# The interface between a nanobody and the toxin RelE

The surface covered by the nanobody combined a helical patch of aliphatic and aromatic side chains with neighbouring strands and loops that carried several charges. It belonged to the addiction module toxin RelE from Bacteroidia, possibly represented here by a single domain. All structures and binding outcomes were computed, with no affinity measurement behind them.

Target sequence: MRIISKKALQDFYSQYPDSKIPLENWYRIVKKEQWTCFTDIKKTFNTVDNVGNKRYIFNIKGNDYRIVTIIQFTI

Starting nanobody: QVQLVESGGGLVQAGGSLRLSCAASGFTQRVWRMEWYRQAPGKEREGVSSVLDDGHGTRYADSVKGRFTISRDNAKNTVYLQMNSLKPEDTAVYYCNVDAFLSRYFLKNYWGQGTQVTVSA

Predicted structure:
């Protein structure tokens, strides 16, 4: 699935280098996924948070950083 | 430079009320999510309530629903917890926690030092 651009990740970890490896790992996993519901996401990332309005929060490098995403599931 | 300062804790009798405040200062970026956690002696830290900057996603732990109300003043970067009908089991250190944007998609999380709430029988 494509949730956030590679450029957006690259722009972030150019400023926060300790996030590079965790973000690249996160991106690689997400790119291969075909999530259909929140439960699917939680199986892949057990700490993901559903905050409503199609927004999902992922933890990066433990609790150091978080990503706010918008995910629309297809029927 | 970033600071979270909790206030409003103290000793109160069961059935009483307290209002906690947490002022978030030193943030140059938008504070997105403001939360309250608590930790009672001998227990793990637990989430109490949360609120987003747009008013969506207000949440409460089941143990406090109907008794506690979270609110925030975005102009002051301050979150409040109105705690009514307090019980001895609400005795804990209450912690402020915020998520603030570092950039468009990325957040950093911050903790306050906590304020003690003691509810006597």
């Amino acid at each position: 699935m494509r949730i956030i651009s590679k450029k957006a990740l690259q722009d972030f970890y150019s400023q926060y280098p300790d996030s590079k490896i965790p973000l690249e790992n996160w991106y690689r996993i997400v790119k291969k996924e075909q999530w259909t519901c929140f439960t699917d996401i939680k199986k892949t990332f057990n700490t993901v948070d559903n905050v409503g309005n199609k927004r999902y929060i992922f933890n990066i490098k433990g609790n150091d950083y978080r990503i706010v995403t918008i995910i629309q599931f297809t029927i | 430079q970033v600071q979270l300062v909790e206030s409003g804790g103290g000793l109160v009798q069961a059935g009483g009320s307290l209002r906690l405040s947490c002022a978030a200062s030193g943030f140059t970026q938008r504070v997105w999510r403001m939360e309250w956690y608590r930790q009672a002696p001998g227990k793990e830290r637990e989430g109490v309530s949360s609120v987003l900057d747009d008013g969506h996603g207000t949440r409460y732990a089941d143990s406090v629903k109907g008794r506690f109300t979270i609110s925030r003043d975005n102009a002051k970067n301050t979150v409040y917890l109105q705690m009514n009908s307090l019980k001895p089991e609400d005795t804990a250190v209450y912690y402020c926690n915020v998520d603030a944007f570092l950039s468009r998609y990325f957040l950093k999380n911050y903790w306050g030092q906590g304020t003690q709430v003691t509810v006597s029988a």

Residues were numbered sequentially along each chain, without an antibody numbering scheme. Initially, the binder's third complementarity-determining region (CDR3) lay across the helical patch and formed backbone hydrogen bonds with the target strand bearing Arg66 and Val68. CDR1 and CDR2 met the target around Asp49, Val51 and Arg55. Each round modified the best design so far and was judged against it.

## CDR3 along the helix and strand

Round 1 combined p.Gln29Gly in CDR1 with p.Ser103Thr and p.Leu107Ala in CDR3. Predicted affinity was essentially unchanged, and none was retained. Binder position 29 had no stable contact in either form, and position 103 only grazed target Phe12. Ala107 lost the leucine's packing against target Arg66 and Val68 but preserved the backbone hydrogen bond to Arg66. Binder Trp32 shifted from target Val51 to Val68, perhaps compensating.

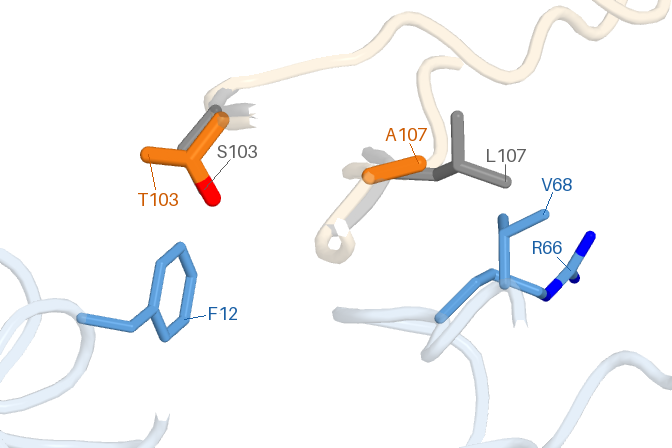
Binder p.Leu107Ala and p.Ser103Thr beside target Phe12, Arg66 and Val68, with old side chains gray, new ones orange and target residues blue. Throughout, dashed lines are the polar contacts of just the one model drawn; the text follows the consensus of the predictions, so the two can differ.

In round 2, p.Tyr105Leu weakened the modelled interaction and was discarded. This CDR3 residue still packed against target Ile4 and kept its backbone hydrogen bond with Val68, but no longer reached Ala8. The longer aromatic side chain probably covered the helix better.

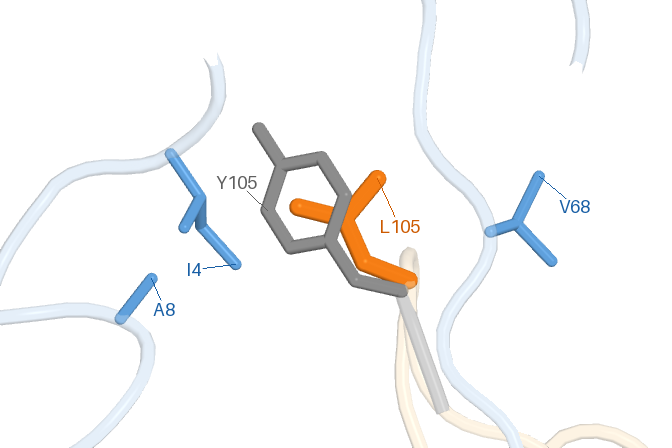
Binder p.Tyr105Leu with target Ile4, Ala8 and Val68.

Round 3 introduced p.Asp99Tyr, which was expected to reduce affinity sharply and was dropped. Asp99, in CDR3, had rested against target Arg66 and formed a salt bridge with it. The variant could not be placed reliably on the target, plausibly because a bulky, neutral ring could not replace that charge pairing.

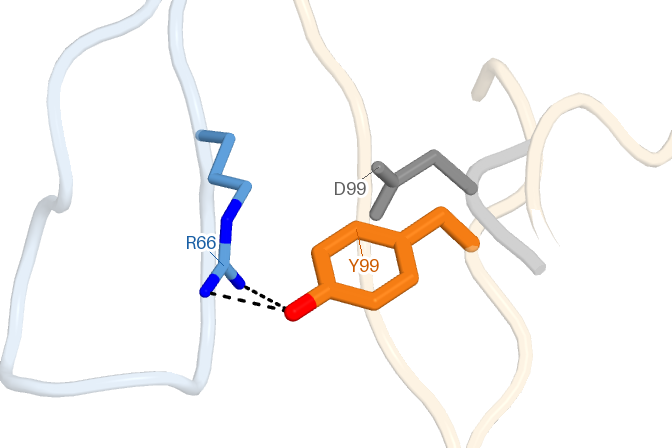
Binder p.Asp99Tyr with target Arg66.

The round 4 substitution, p.Leu102Pro, underperformed severely in silico and was rejected. Leu102 had nestled among target Phe12, Tyr16 and Tyr65, whereas the proline variant gave no dependable binding geometry. Proline offers less hydrophobic reach and constrains the backbone, and either could have disrupted CDR3.

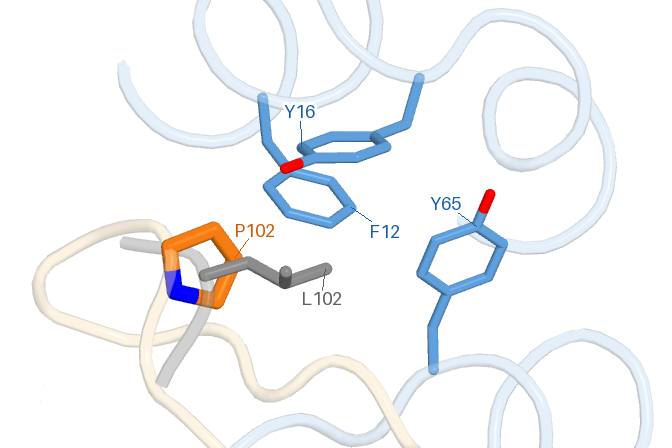
Binder p.Leu102Pro with target Phe12, Tyr16 and Tyr65.

With p.Asp54Tyr, p.Leu102Met and p.Leu107Tyr in round 5, the modelled interaction became much weaker, and the starting design stood. The set removed the CDR2 salt bridge to target Arg55 and altered the leucines facing the aromatic patch and the Arg66 strand. The resulting complex was too uncertain to interpret, and no single substitution could be blamed.

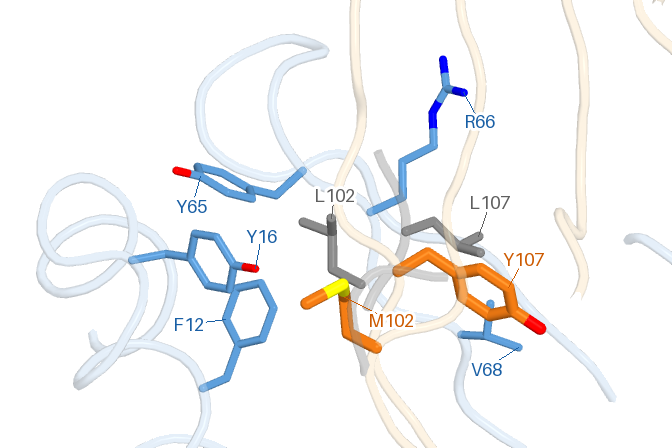
Binder p.Leu107Tyr and p.Leu102Met with target Phe12, Tyr16, Tyr65, Arg66 and Val68.

## The polar loop and the aromatic patch

Round 6 brought together p.Ser50Trp, p.Lys108Tyr and p.Asn109Gln, which were expected to enhance affinity, and all were carried forward. In CDR2, Trp50 hydrogen-bonded to target Asp49 and covered Val51, where serine had made no lasting contact. In CDR3, Tyr108 packed against target Asp64 and Tyr65, whereas lysine had only brushed Asp64. Gln109 kept the asparagine's packing on target Arg66, reached Asn63, and added a hydrogen bond to Arg66 and a backbone pairing with Asp64. Binder Glu35 also gained a salt bridge to target Arg66. The broader interface probably helped, but this round could not apportion the credit.

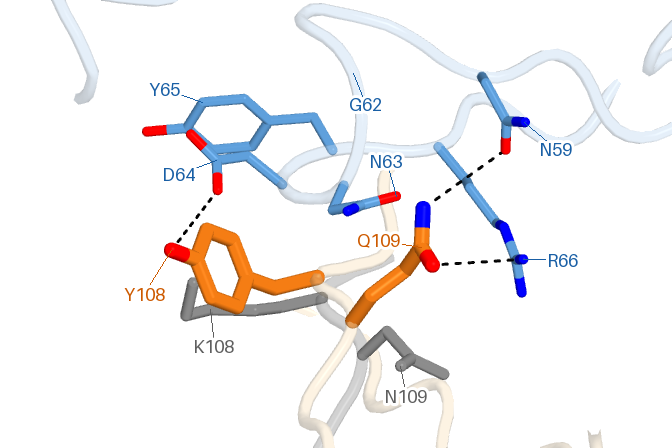
Binder p.Asn109Gln and p.Lys108Tyr with the target segment from Gly62 to Arg66.

In round 7, p.Leu102Ile accompanied the reversions p.Tyr108Lys and p.Gln109Asn. The variant underperformed in silico and was set aside. Ile102 touched the same target aromatics as leucine, but Lys108 barely reached target Asp64, and Asn109 only skimmed Asn63, Asp64 and Arg66. A looser hold on this loop was a plausible cause, although an effect of isoleucine was not excluded.

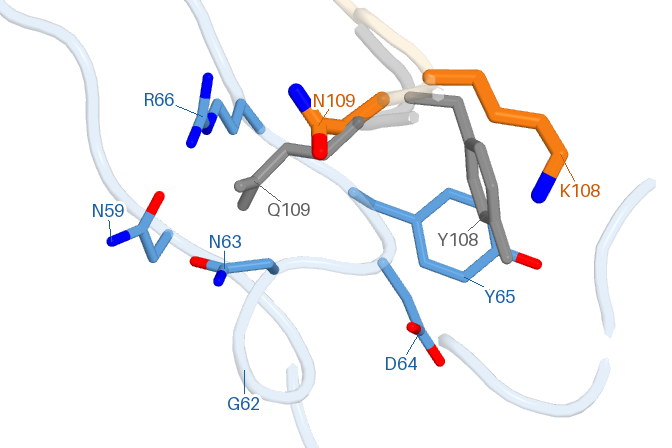
Binder p.Gln109Asn and p.Tyr108Lys with target Asn63, Asp64, Tyr65 and Arg66.

Tested alone in round 8, p.Ser103Thr left predicted affinity about the same and was not adopted. Threonine, larger by a methyl group, turned a glancing contact with target Phe12 into packing, but this apparently counted for little.

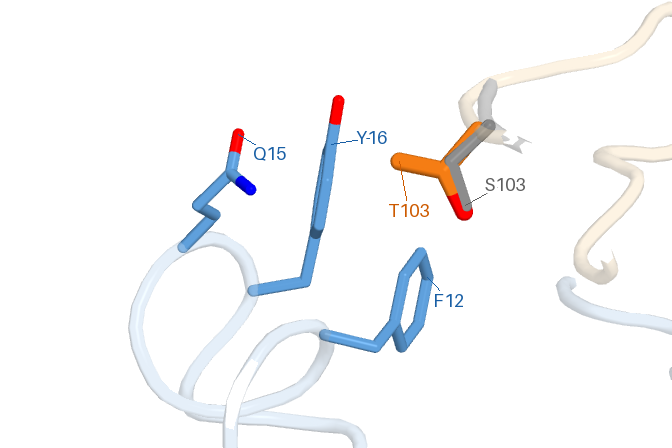
Binder p.Ser103Thr with target Phe12, Gln15 and Tyr16.

Round 9 tested p.Phe101Arg, which outperformed the best design so far in silico and was kept. Phe101, in CDR3, had packed against target Val68, yet Arg101 had no persistent partner. Elsewhere, binder Asn97 gained a hydrogen bond to target Arg66 and binder Gln109 gained one to the target Gly62 backbone, while binder Glu35 came near the like charge of target Asp49. The contacts at position 101 did not explain the gain, which may have reflected a resettling of CDR3.

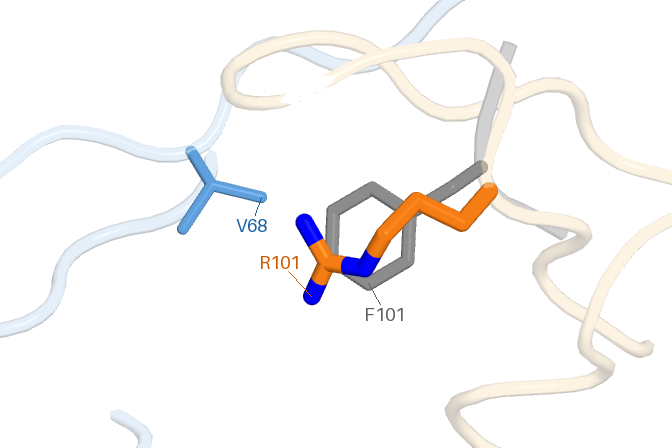
Binder p.Phe101Arg with target Val68.

## Arg66 and the surfaces flanking it

In round 10, p.Trp50Arg, p.Phe106Leu and p.Gln109Lys together were expected to reduce affinity greatly, and none was kept. Binder Trp50 had contacted target Asp49 and Val51, Phe106 had packed among target Leu9, Phe12, Leu23 and Ile67, and Gln109 had hydrogen-bonded along the target from Gly62 to Arg66. No credible complex emerged. Lost aromatic bulk or added positive charge near target Arg66 could each have contributed.

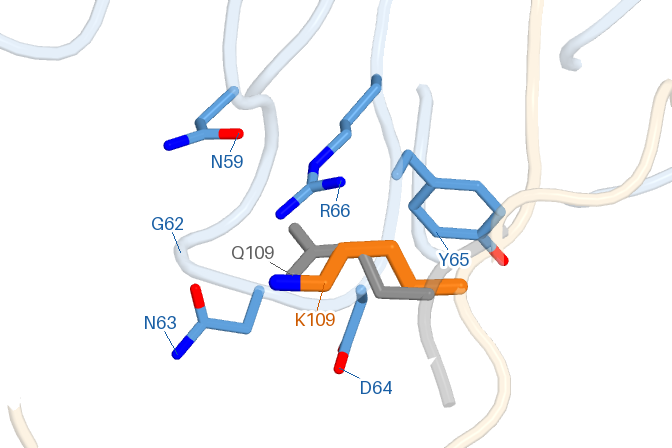
Binder p.Gln109Lys with the target segment from Gly62 to Arg66.

Round 11 applied p.Asp99Tyr, p.Phe106Val and p.Gln109Ser, and the modelled interaction weakened drastically, so the set was abandoned. It removed the Asp99 salt bridge to target Arg66 and shortened the side chains facing the target's hydrophobic patch and polar loop. The binder's placement was again unresolved. Since p.Asp99Tyr had been so damaging alone, little could be learned about the other two.

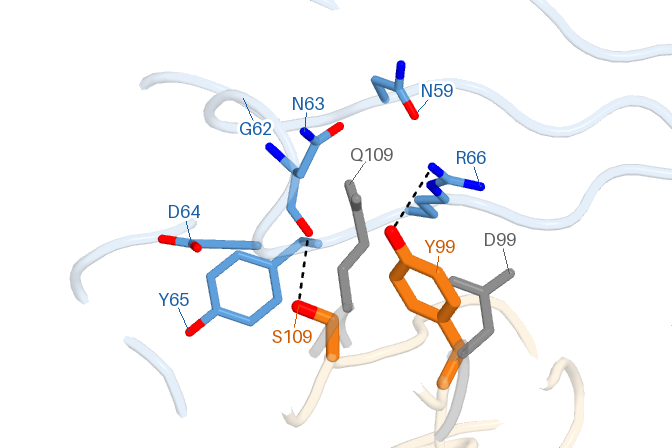
Binder p.Gln109Ser and p.Asp99Tyr with target Gly62, Asn63, Asp64 and Arg66.

The substitution in round 12, p.Asn97Gln, strengthened the modelled interaction and was carried forward. Both amides, at the base of CDR3, hydrogen-bonded to target Arg66. Meanwhile, binder Phe106 lost contact with target Leu9, and binder Gln109 lost its hydrogen bond to target Arg66. The longer side chain may have met the arginine at a better angle, but the contacts did not account for the improvement.

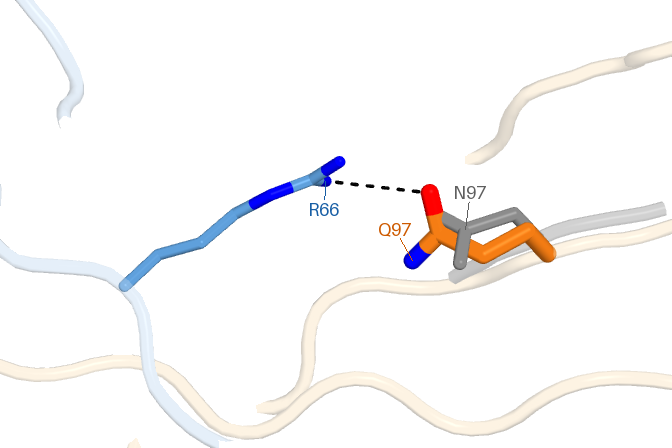
Binder p.Asn97Gln with target Arg66.

Round 13 examined p.Tyr108Lys alone. Predicted affinity hardly moved, and tyrosine stayed. Tyr108 had hydrogen-bonded to target Asp64 and packed against it and Tyr65. Lysine instead formed a salt bridge with Asp64, hydrogen-bonded to its backbone and still lay against Tyr65, which binder Gln109 now also engaged. Either chemistry apparently suited this site, suggesting that position 108 had not driven the outcomes of rounds 6 and 7.

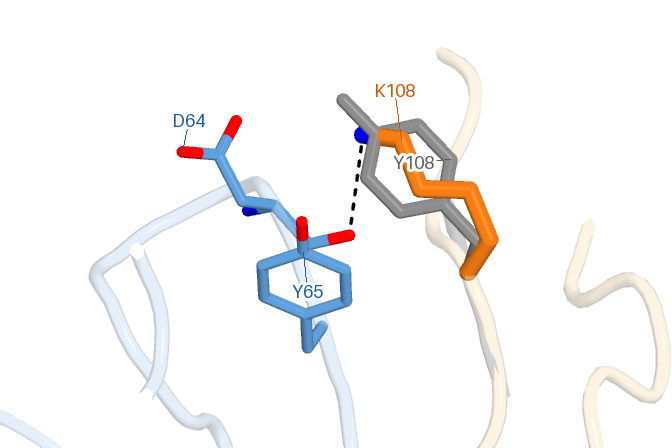
Binder p.Tyr108Lys with target Asp64 and Tyr65.

In round 14, p.Gln109Asn underperformed by a wide margin in silico, and glutamine was retained. Asparagine preserved the backbone pairing with target Asp64 and the packing on Arg66, but lost the hydrogen bond to Gly62 and the packing against Asn63 and Asp64. Binder Tyr37 and Gln97 also lost their hydrogen bonds to target Arg66, as did binder Tyr108 to target Asp64. New contacts of binder Phe106 with target Ile4 and Leu9 did not compensate. Glutamine's extra methylene seemed to supply the reach that held this polar network together.

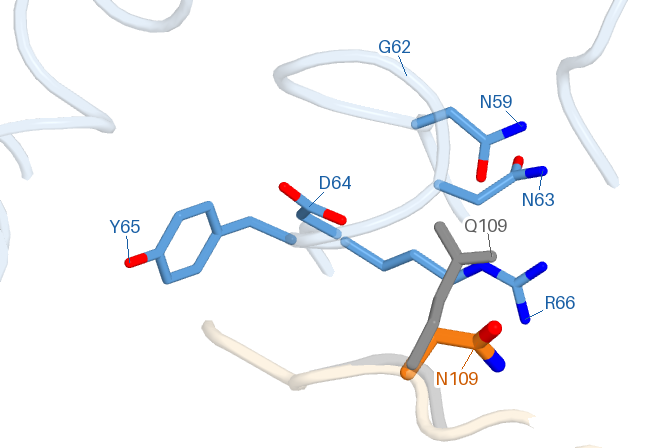
Binder p.Gln109Asn with the target segment from Gly62 to Arg66.

Round 15 isolated p.Phe106Leu, which was expected to reduce affinity and was not taken up. Phenylalanine had reached target Phe12, Leu23 and Ile67. Leucine kept Phe12 but moved toward Tyr16 and Tyr65, while binder Leu102 lost target Phe12 and binder Tyr105 exchanged target Ala8 for Phe12. The smaller side chain probably filled the hydrophobic site poorly and unsettled its neighbours.

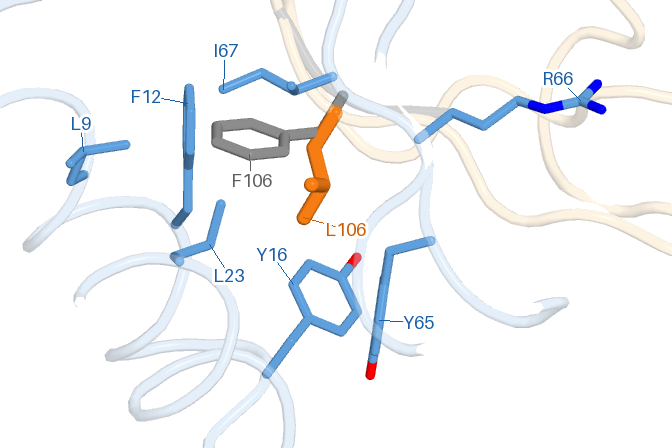
Binder p.Phe106Leu with target Phe12, Tyr16, Leu23, Tyr65 and Ile67.

With p.Asp99Ile in round 16, the modelled interaction became far weaker, and aspartate remained. Isoleucine could not form the salt bridge to target Arg66, and no trustworthy complex was obtained. As tyrosine had fared similarly, the missing negative charge was the simplest shared explanation.

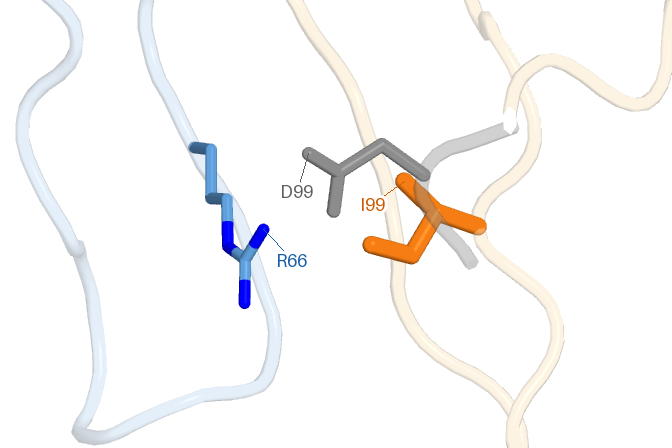
Binder p.Asp99Ile with target Arg66.

## The interface as a whole

The best design overall came from round 12 and carried p.Ser50Trp, p.Asn97Gln, p.Phe101Arg, p.Lys108Tyr and p.Asn109Gln. It far outperformed the starting nanobody in silico, with a confidently modelled interface.

Final nanobody: QVQLVESGGGLVQAGGSLRLSCAASGFTQRVWRMEWYRQAPGKEREGVSWVLDDGHGTRYADSVKGRFTISRDNAKNTVYLQMNSLKPEDTAVYYCQVDARLSRYFLYQYWGQGTQVTVSA

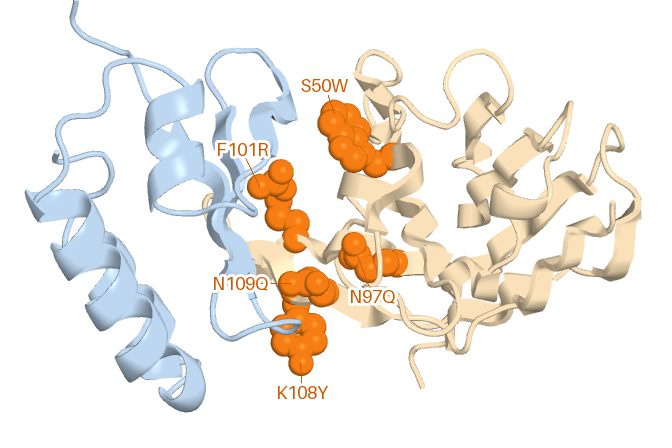
The final complex, with the target pale blue, the binder pale orange and side chains differing from the start as orange spheres.

The predictions favoured a binder that surrounded target Arg66 with acids and hydrogen-bond acceptors: Asp99 most clearly, together with Glu35, Tyr37 and Gln97. Beside it, the target loop from Gly62 to Asp64 was best met by the long amide of Gln109, while binder position 108 accepted tyrosine or lysine. On the target's hydrophobic patch, the models preferred aromatic bulk at binder positions 105 and 106, alongside Leu102, with the backbone of positions 105 and 107 paired to the target strand. Binder Arg33, Trp50 and Arg59 engaged target Asp49, although their individual contributions were untested, and arginine outperformed phenylalanine at position 101 without a steady contact of its own. The changes to avoid, according to the predictions, were replacing Asp99 with a neutral hydrophobic residue, shortening Gln109, placing proline at position 102, and exchanging Tyr105 or Phe106 for leucine.